Student: The target is a DUF4160 domain-containing protein from Cyanophyceae, possibly just one domain of it. Its site mixes greasy side chains with charged ones across a helix and neighbouring strands. How can a nanobody cover the greasy parts and still satisfy the charges?

The target sequence is: MPLVLKDQKRNLYVYIYPNDHEPSHVHVFVGRKKSWDQGNIKISLGDNENAPEIIIVDPNIETKLIKEALLLIANNQDLLLEKWRSIHDKKEMDDGGSDG

The starting nanobody is: QVQLQESGGGLVQPGGSLRLSCAASGSILGYILIGWYRQAPGKQREPVAISTRDGDTDYAEPVKGRFTISRDNAQNKVYLQMNSLKPEDTAVYYCWLLARSGLSQSWGQGTQVTVSS

This is the structural model for those sequences.
């Protein structure tokens, strides 16, 4: 289930995909994702030394929403990093064999 | 991509004020977001204030009501007025701009703010 955080007041929905690779990042949609080509904002989660940063902004996304998405991710960085690790550590364990 | 240089940092007592300036080497009108980040020792760099070109502005919760971002488009400057400073505001403060095209981010070199009695 790729939805990991939502801000209903701002209609922002945050997804982490199991098949995405480093650096740790999220996809922020205006409204729940309904189609593969729906506009979104890709934001790196950063780490101990680095703040979240915008990677890609699809055309036609309102600048106010870009600002709000960035702040939503920054305010929830620790939670989102935990969710990234949970999803990708589990995937790594499944991919690399469950006994090892 | 413009070059950014911060100034105005320094040592100040709790409750004091500082005004940070950020000089850009060229026009800031091409950037969709302007902002300030800070990084305290042992912590990650975090956004403090971010504003759209139209002036729609948000602040991190710890600084709301105390800090004000502003700009001078004619002089290509961005400012951060910091009032009622607290020891937890001690950090290196970085000016930041985001362009929509190419998603290029411009960072300044940082200016140290130290709040200590």
């Amino acid at each position: 289930m790729p939805l990991v955080l939502k801000d209903q007041k701002r209609n922002l929905y945050v997804y982490i995909y199991p098949n995405d690779h480093e650096p740790s990042h999220v996809h922020v949609f205006v409204g729940r994702k309904k189609s593969w080509d729906q506009g979104n904002i890709k934001i790196s989660l950063g780490d101990n030394e680095n703040a979240p940063e915008i990677i890609i902004v699809d055309p036609n996304i309102e600048t106010k929403l870009i600002k709000e998405a960035l702040l939503l991710i920054a305010n929830n960085q620790d939670l989102l990093l935990e969710k990234w690790r949970s999803i990708h550590d589990k995937k790594e364990m499944d991919d690399g064999g469950s006994d090892g | 991509q413009v070059q950014l240089q911060e100034s105005g940092g320094g040592l100040v007592q709790p409750g004091g004020s500082l005004r940070l300036s950020c000089a850009a080497s060229g026009s800031i009108l091409g950037y969709i977001l302007i902002g300030w980040y800070r990084q305290a020792p042992g912590k990650q760099r975090e956004p403090v204030a971010i504003s759209t070109r139209d002036g729609d502005t948000d602040y991190a919760e710890p600084v709301k009501g105390r800090f004000t971002i502003s700009r001078d488009n004619a002089q290509n400057k961005v400012y951060l007025q910091m009032n009622s400073l607290k020891p937890e505001d001690t950090a290196v403060y970085y000016c930041w701009l985001l362009a929509r095209s190419g998603l290029s981010q411009s960072w300044g070199q940082g200016t140290q703010v130290t709040v200590s009695s």

Tutor: Each mutant tests that against the running best. All structures and effects on binding here are a model's predictions, with no assay behind them. Numbering runs sequentially along each chain and follows no antibody scheme.

Student: How is the nanobody mutation D58S predicted to change binding?

Tutor: It boosts predicted binding. In CDR2, D58 forms a salt bridge with target K67 and rests against L71, but sits near the like charge of E68. Serine hydrogen-bonds to both K67 and E68. Trading repulsion for a hydrogen bond probably outweighs the lost bridge and the contacts lost at nanobody L98 and R100. D58S is carried forward.

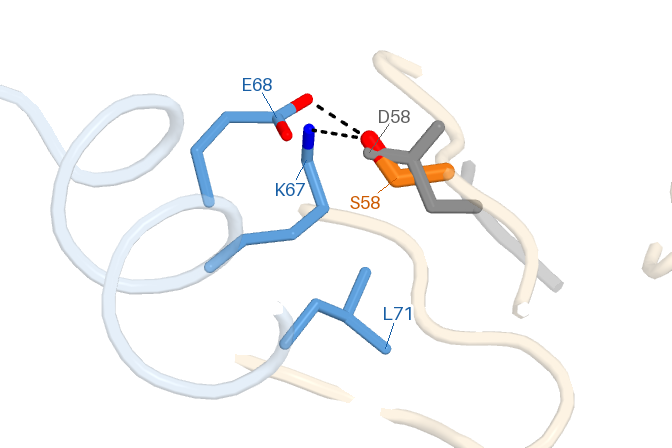
D58S beside target K67, E68 and L71, with the old side chain gray, the new one orange and target residues blue. These views use one predicted model apiece and draw its polar contacts as dashes; the text follows the consensus of the predictions, so the two can differ.

Student: Is S58N predicted to be better, worse or the same?

Tutor: Far worse. Serine's bonds to target K67 and E68 give way to a complex that cannot be modelled reliably. Asparagine can hydrogen-bond too, so its larger size or different geometry may be the obstacle.

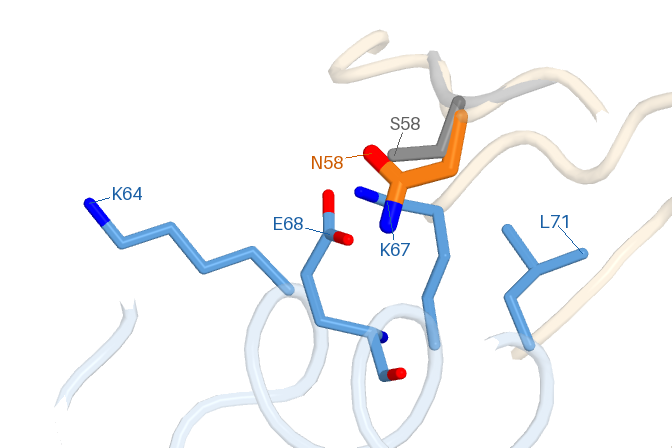
S58N overlaid on the earlier pose, with target K64, K67, E68 and L71.

Student: Does D56L push predicted affinity up or down?

Tutor: Sharply down. D56, also in CDR2, lies against target K64 and K67 and forms a salt bridge with K67, although E68 is nearby. The leucine mutant has no dependable pose. I infer that this acid earns its place by pairing with the lysine.

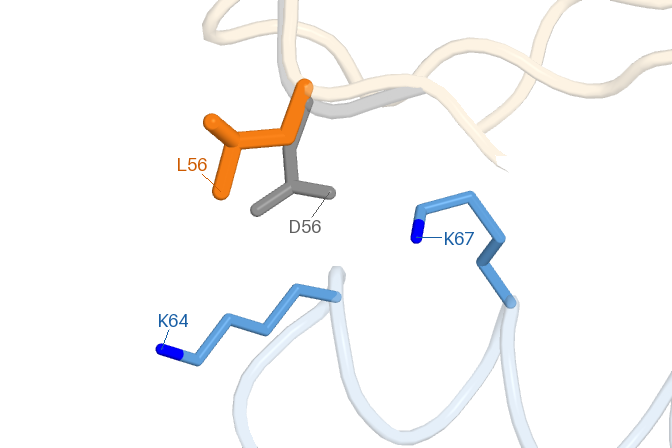
D56L overlaid on the earlier pose, with target K64 and K67.

Student: What does S58P do to modelled binding?

Tutor: It erodes it severely, and the nanobody's placement becomes uncertain. Proline has no hydroxyl for target K67 and E68, and its ring constrains the backbone; either could matter.

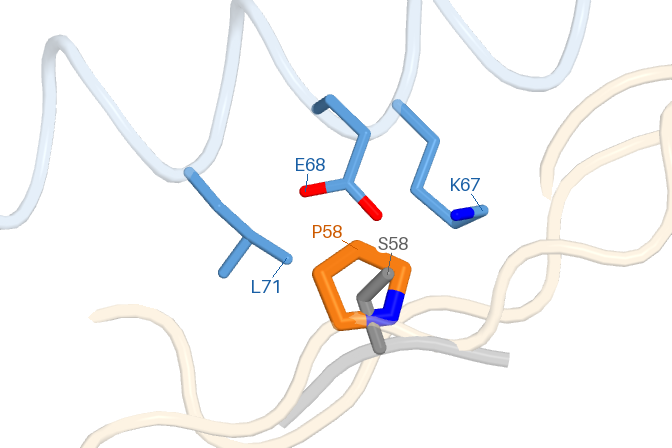
S58P overlaid on the earlier pose, with target K67, E68 and L71.

Student: How does I50G compare with the running best?

Tutor: It is predicted to be much worse. I50 in CDR2 nestles against K67, L70 and L71 on the target helix, while the glycine mutant yields no convincing complex. Removing the side chain probably leaves a hollow over those leucines.

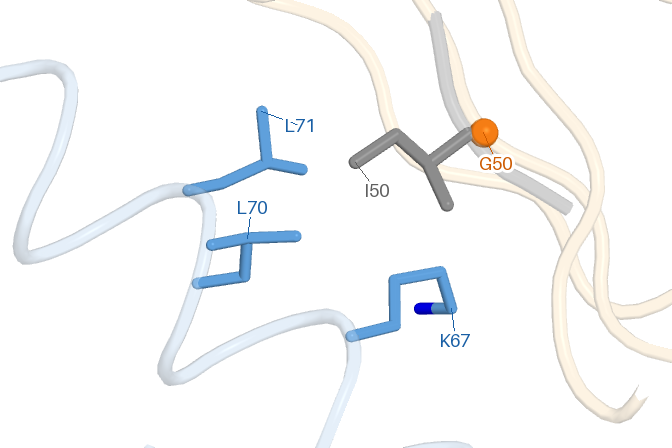
I50G overlaid on the earlier pose, with target K67, L70 and L71.

Student: Which way do I32L and S104K together move predicted affinity?

Tutor: Up. In CDR1, I32 only grazes target T63 and I66, whereas leucine settles against both. Position 104, in CDR3, makes no lasting contact as serine or lysine. Elsewhere, nanobody Q105 loses its hydrogen bond to target E53, and the nanobody's own K64 approaches the like charge of target R10. Leucine's fit is a plausible reason for the gain, but the mutations arrive together, so neither can claim it. Both are kept.

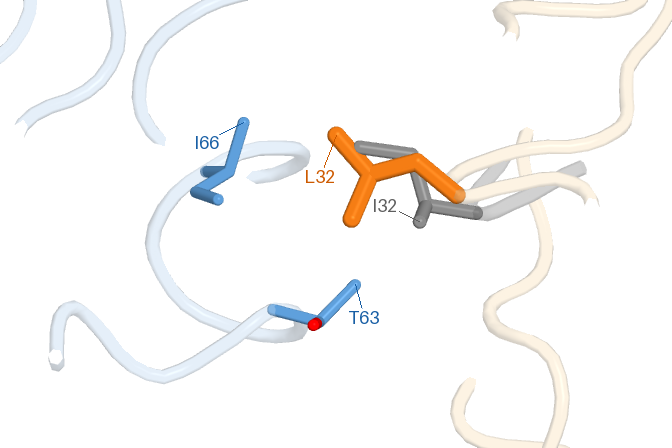
I32L beside target T63 and I66.

Student: How do L98G and L103R change expected binding?

Tutor: They weaken it greatly. Both lie in CDR3, where L98 brushes target I54 and L103 covers the strand residues I55, I56 and V57. Neither replacement holds a steady contact. The pose shifts, and nanobody L32 and I50 lose target T63 and L70, respectively. Lost hydrophobic packing is a likely cause, though this pair cannot apportion it.

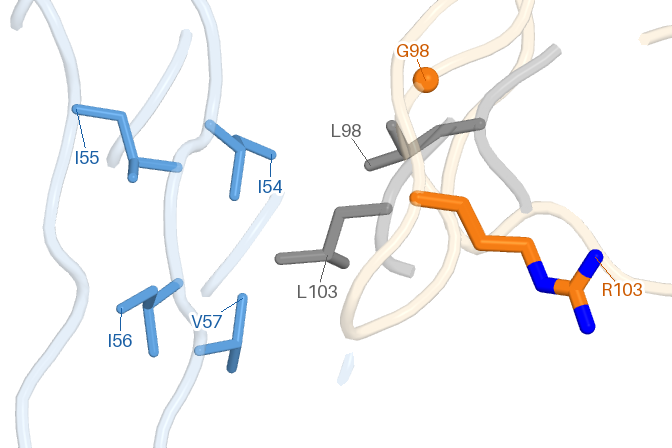
L103R and L98G beside target I54, I55, I56 and V57.

Student: Is S58V with L98D better, worse or the same in the predictions?

Tutor: Far worse, with no trustworthy pose. Valine removes the hydroxyl that bonds to target K67 and E68, while aspartate puts a charge where leucine skims target I54. Either or both could be responsible.

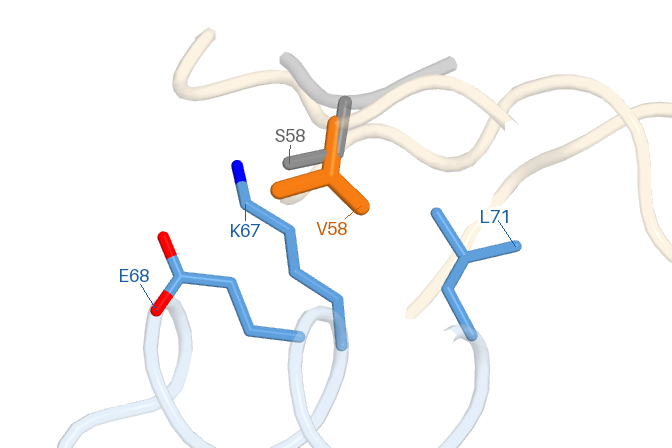
S58V beside target K67, E68 and L71.

Student: Does L103R alone raise or lower computed affinity?

Tutor: It lowers it steeply. Of leucine's target partners, I55, I56 and V57, arginine retains only I56. Nanobody Q105 regains its hydrogen bond to target E53, yet that does not compensate. This mutation is enough for a large loss, which suggests the strand needs a nonpolar partner.

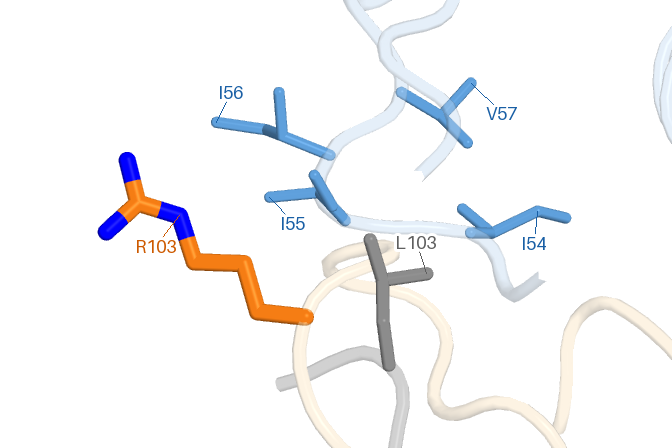
L103R beside target I54, I55, I56 and V57.

Student: What is the predicted effect of L33I with T52R?

Tutor: They badly erode binding. L33 in CDR1 leans on target K67, and T52 in CDR2 fits against T63, K64 and K67. The mutant cannot be placed with confidence. A bulky cation beside two lysines looks unfavorable, but isoleucine's different branching may also contribute.

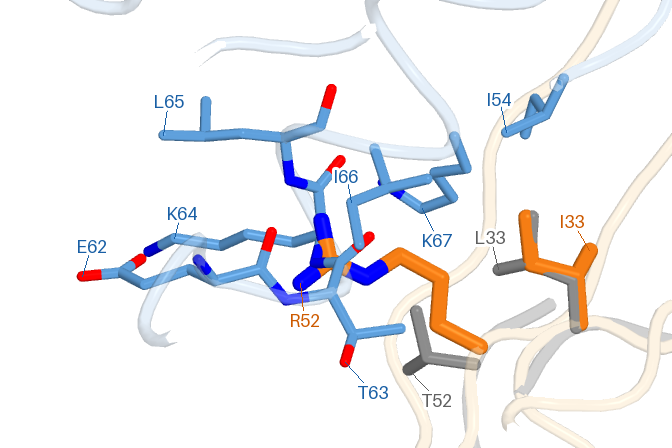
L33I and T52R overlaid on the earlier pose, with target residues including T63, K64, I66 and K67.

Student: Where does S58A stand against the running best?

Tutor: It comes out far worse in the predictions, without a reliable pose. Alanine is essentially serine minus the hydroxyl, so crowding is an unlikely explanation. That points to the hydrogen bonds with target K67 and E68.

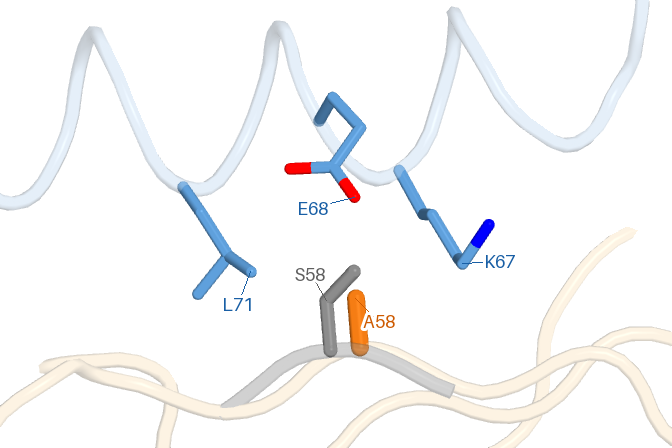
S58A beside target K67, E68 and L71.

Student: Do L32I and S58D send modelled affinity up or down?

Tutor: A long way down. Both restore starting residues. Isoleucine again scarcely reaches target T63 and I66, and aspartate recovers the K67 salt bridge along with its closeness to E68. Added contacts at nanobody L33 and Q105 do not rescue it. This agrees with the earlier gains, without separating the two mutations.

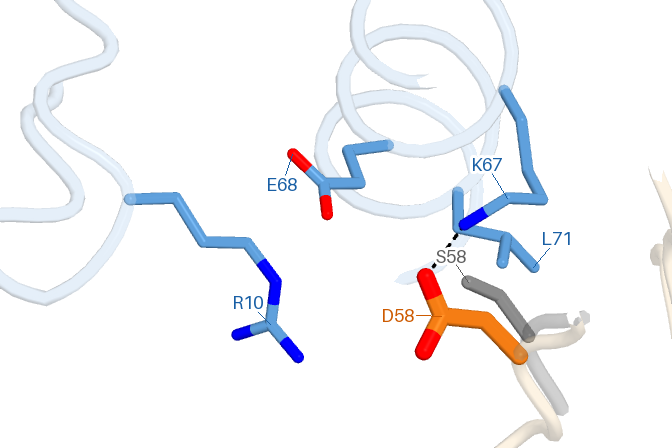
S58D beside target R10, K67, E68 and L71.

Student: How do L32Q and S58Y alter predicted binding?

Tutor: They reduce it drastically, leaving no credible pose. Glutamine brings a polar amide to where leucine meets target T63 and I66. Tyrosine has a hydroxyl, but probably holds it too far out to copy serine's bonds to K67 and E68. Their separate effects are unknown.

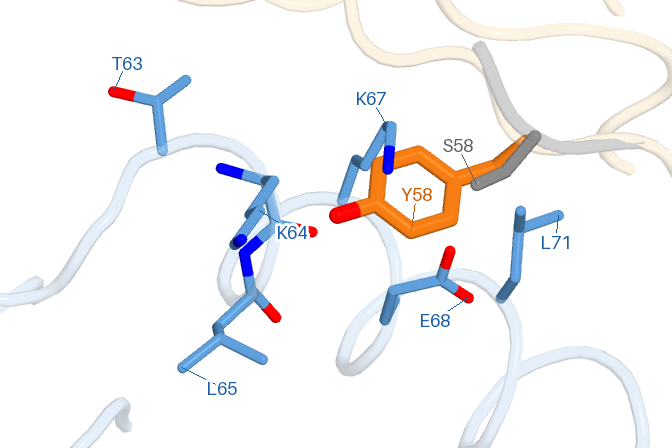
S58Y overlaid on the earlier pose, with target residues including K64, K67, E68 and L71.

Student: Is Y59N expected to bind better, worse or the same?

Tutor: Better. This CDR2 position makes only glancing contact with target L71, as either tyrosine or asparagine. Over in CDR3, L103 adds target I54 to its partners. The effect may be indirect, since the local contacts do not explain it. Y59N joins the running best.

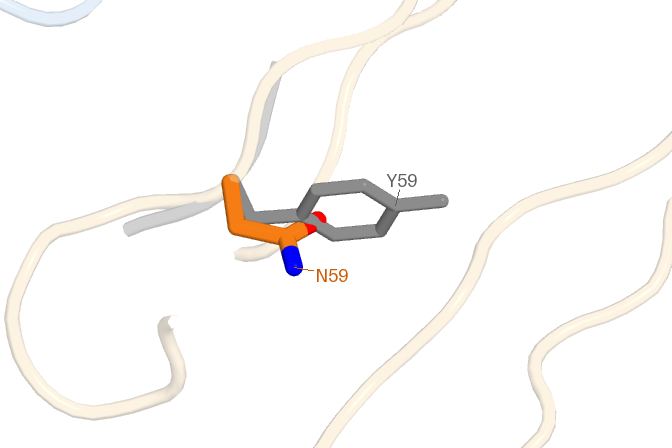
Y59N, with no target residue close enough to be drawn.

Student: In which direction do S58T and Q105R take predicted affinity?

Tutor: Strongly downward. Threonine keeps the hydrogen bond to target K67 and touches L71, but loses the bond to E68. In CDR3, arginine replaces glutamine's hydrogen bond to target E53 with a salt bridge, while nanobody L103 loses target V57. The missing E68 bond would fit the pattern at position 58, although Q105R may share the blame. A new salt bridge does not guarantee a gain.

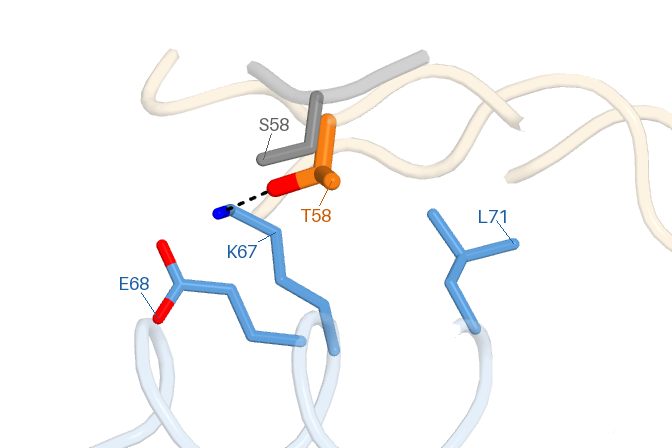
S58T beside target K67, E68 and L71.

Student: What does L32Y do to computed binding?

Tutor: It weakens it. Leucine touches both target T63 and I66, but tyrosine keeps only I66. The larger, flat ring seems a poorer match for this part of the helix.

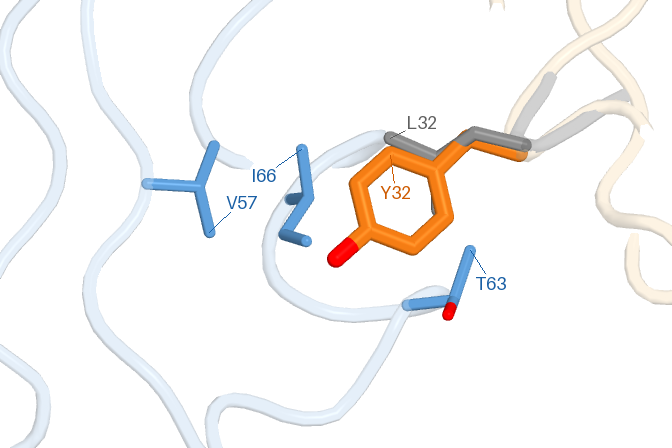
L32Y beside target V57, T63 and I66.

Student: Is L98F predicted to be better, worse or level with the running best?

Tutor: Worse. Phenylalanine turns leucine's faint contact with target I54 into packing against I54 and V57. However, nanobody L32 loses target T63 and I66, and L103 loses I54. The ring appears to gain its contacts at its neighbours' expense.

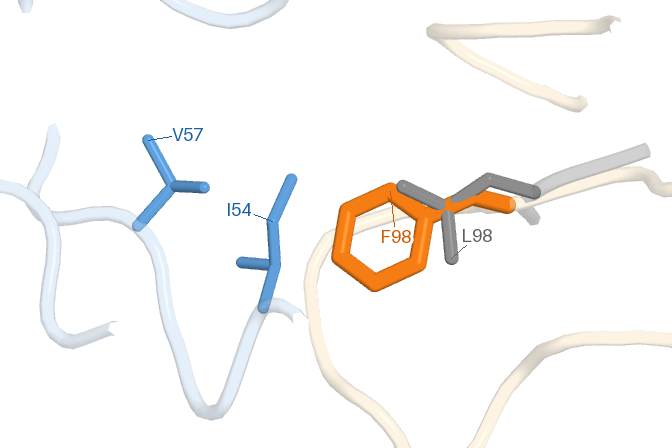
L98F beside target I54 and V57.

Student: Which design is best overall?

Tutor: The one carrying I32L, D58S, Y59N and S104K. It is predicted to bind far better than the start, and its interface is modelled with confidence.

Its sequence is: QVQLQESGGGLVQPGGSLRLSCAASGSILGYLLIGWYRQAPGKQREPVAISTRDGDTSNAEPVKGRFTISRDNAQNKVYLQMNSLKPEDTAVYYCWLLARSGLKQSWGQGTQVTVSS

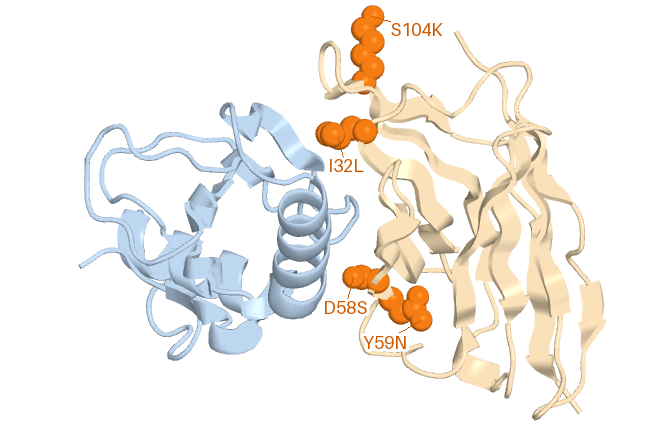
The whole final complex, with the target pale blue, the nanobody pale orange and side chains that differ from the start as orange spheres.

Student: So what does this target want from a binder?

Tutor: At the target's K67 and E68, the predictions favor a division of labor: an acid at nanobody position 56 to pair with the lysine, and a serine at 58 to hydrogen-bond with both. Around them, they favor well-fitted aliphatic side chains: I50 against target L70 and L71, L32 against T63 and I66, and L103 along the strand from I54 to V57.

Nanobody L33, T52 and Q105 also sit in the interface, though they change only in paired mutants, and Q44, P47 and W96 make contacts that go untested. N59 is favored for unclear reasons, and K104 has no demonstrated role of its own.

The predictions argue against replacing the serine at 58, swapping the acid at 56 for a greasy residue, emptying position 50 or putting arginine at 103. They also disfavor the aromatic rings tried at 32 and 98, where extra bulk comes with lost packing on the target helix.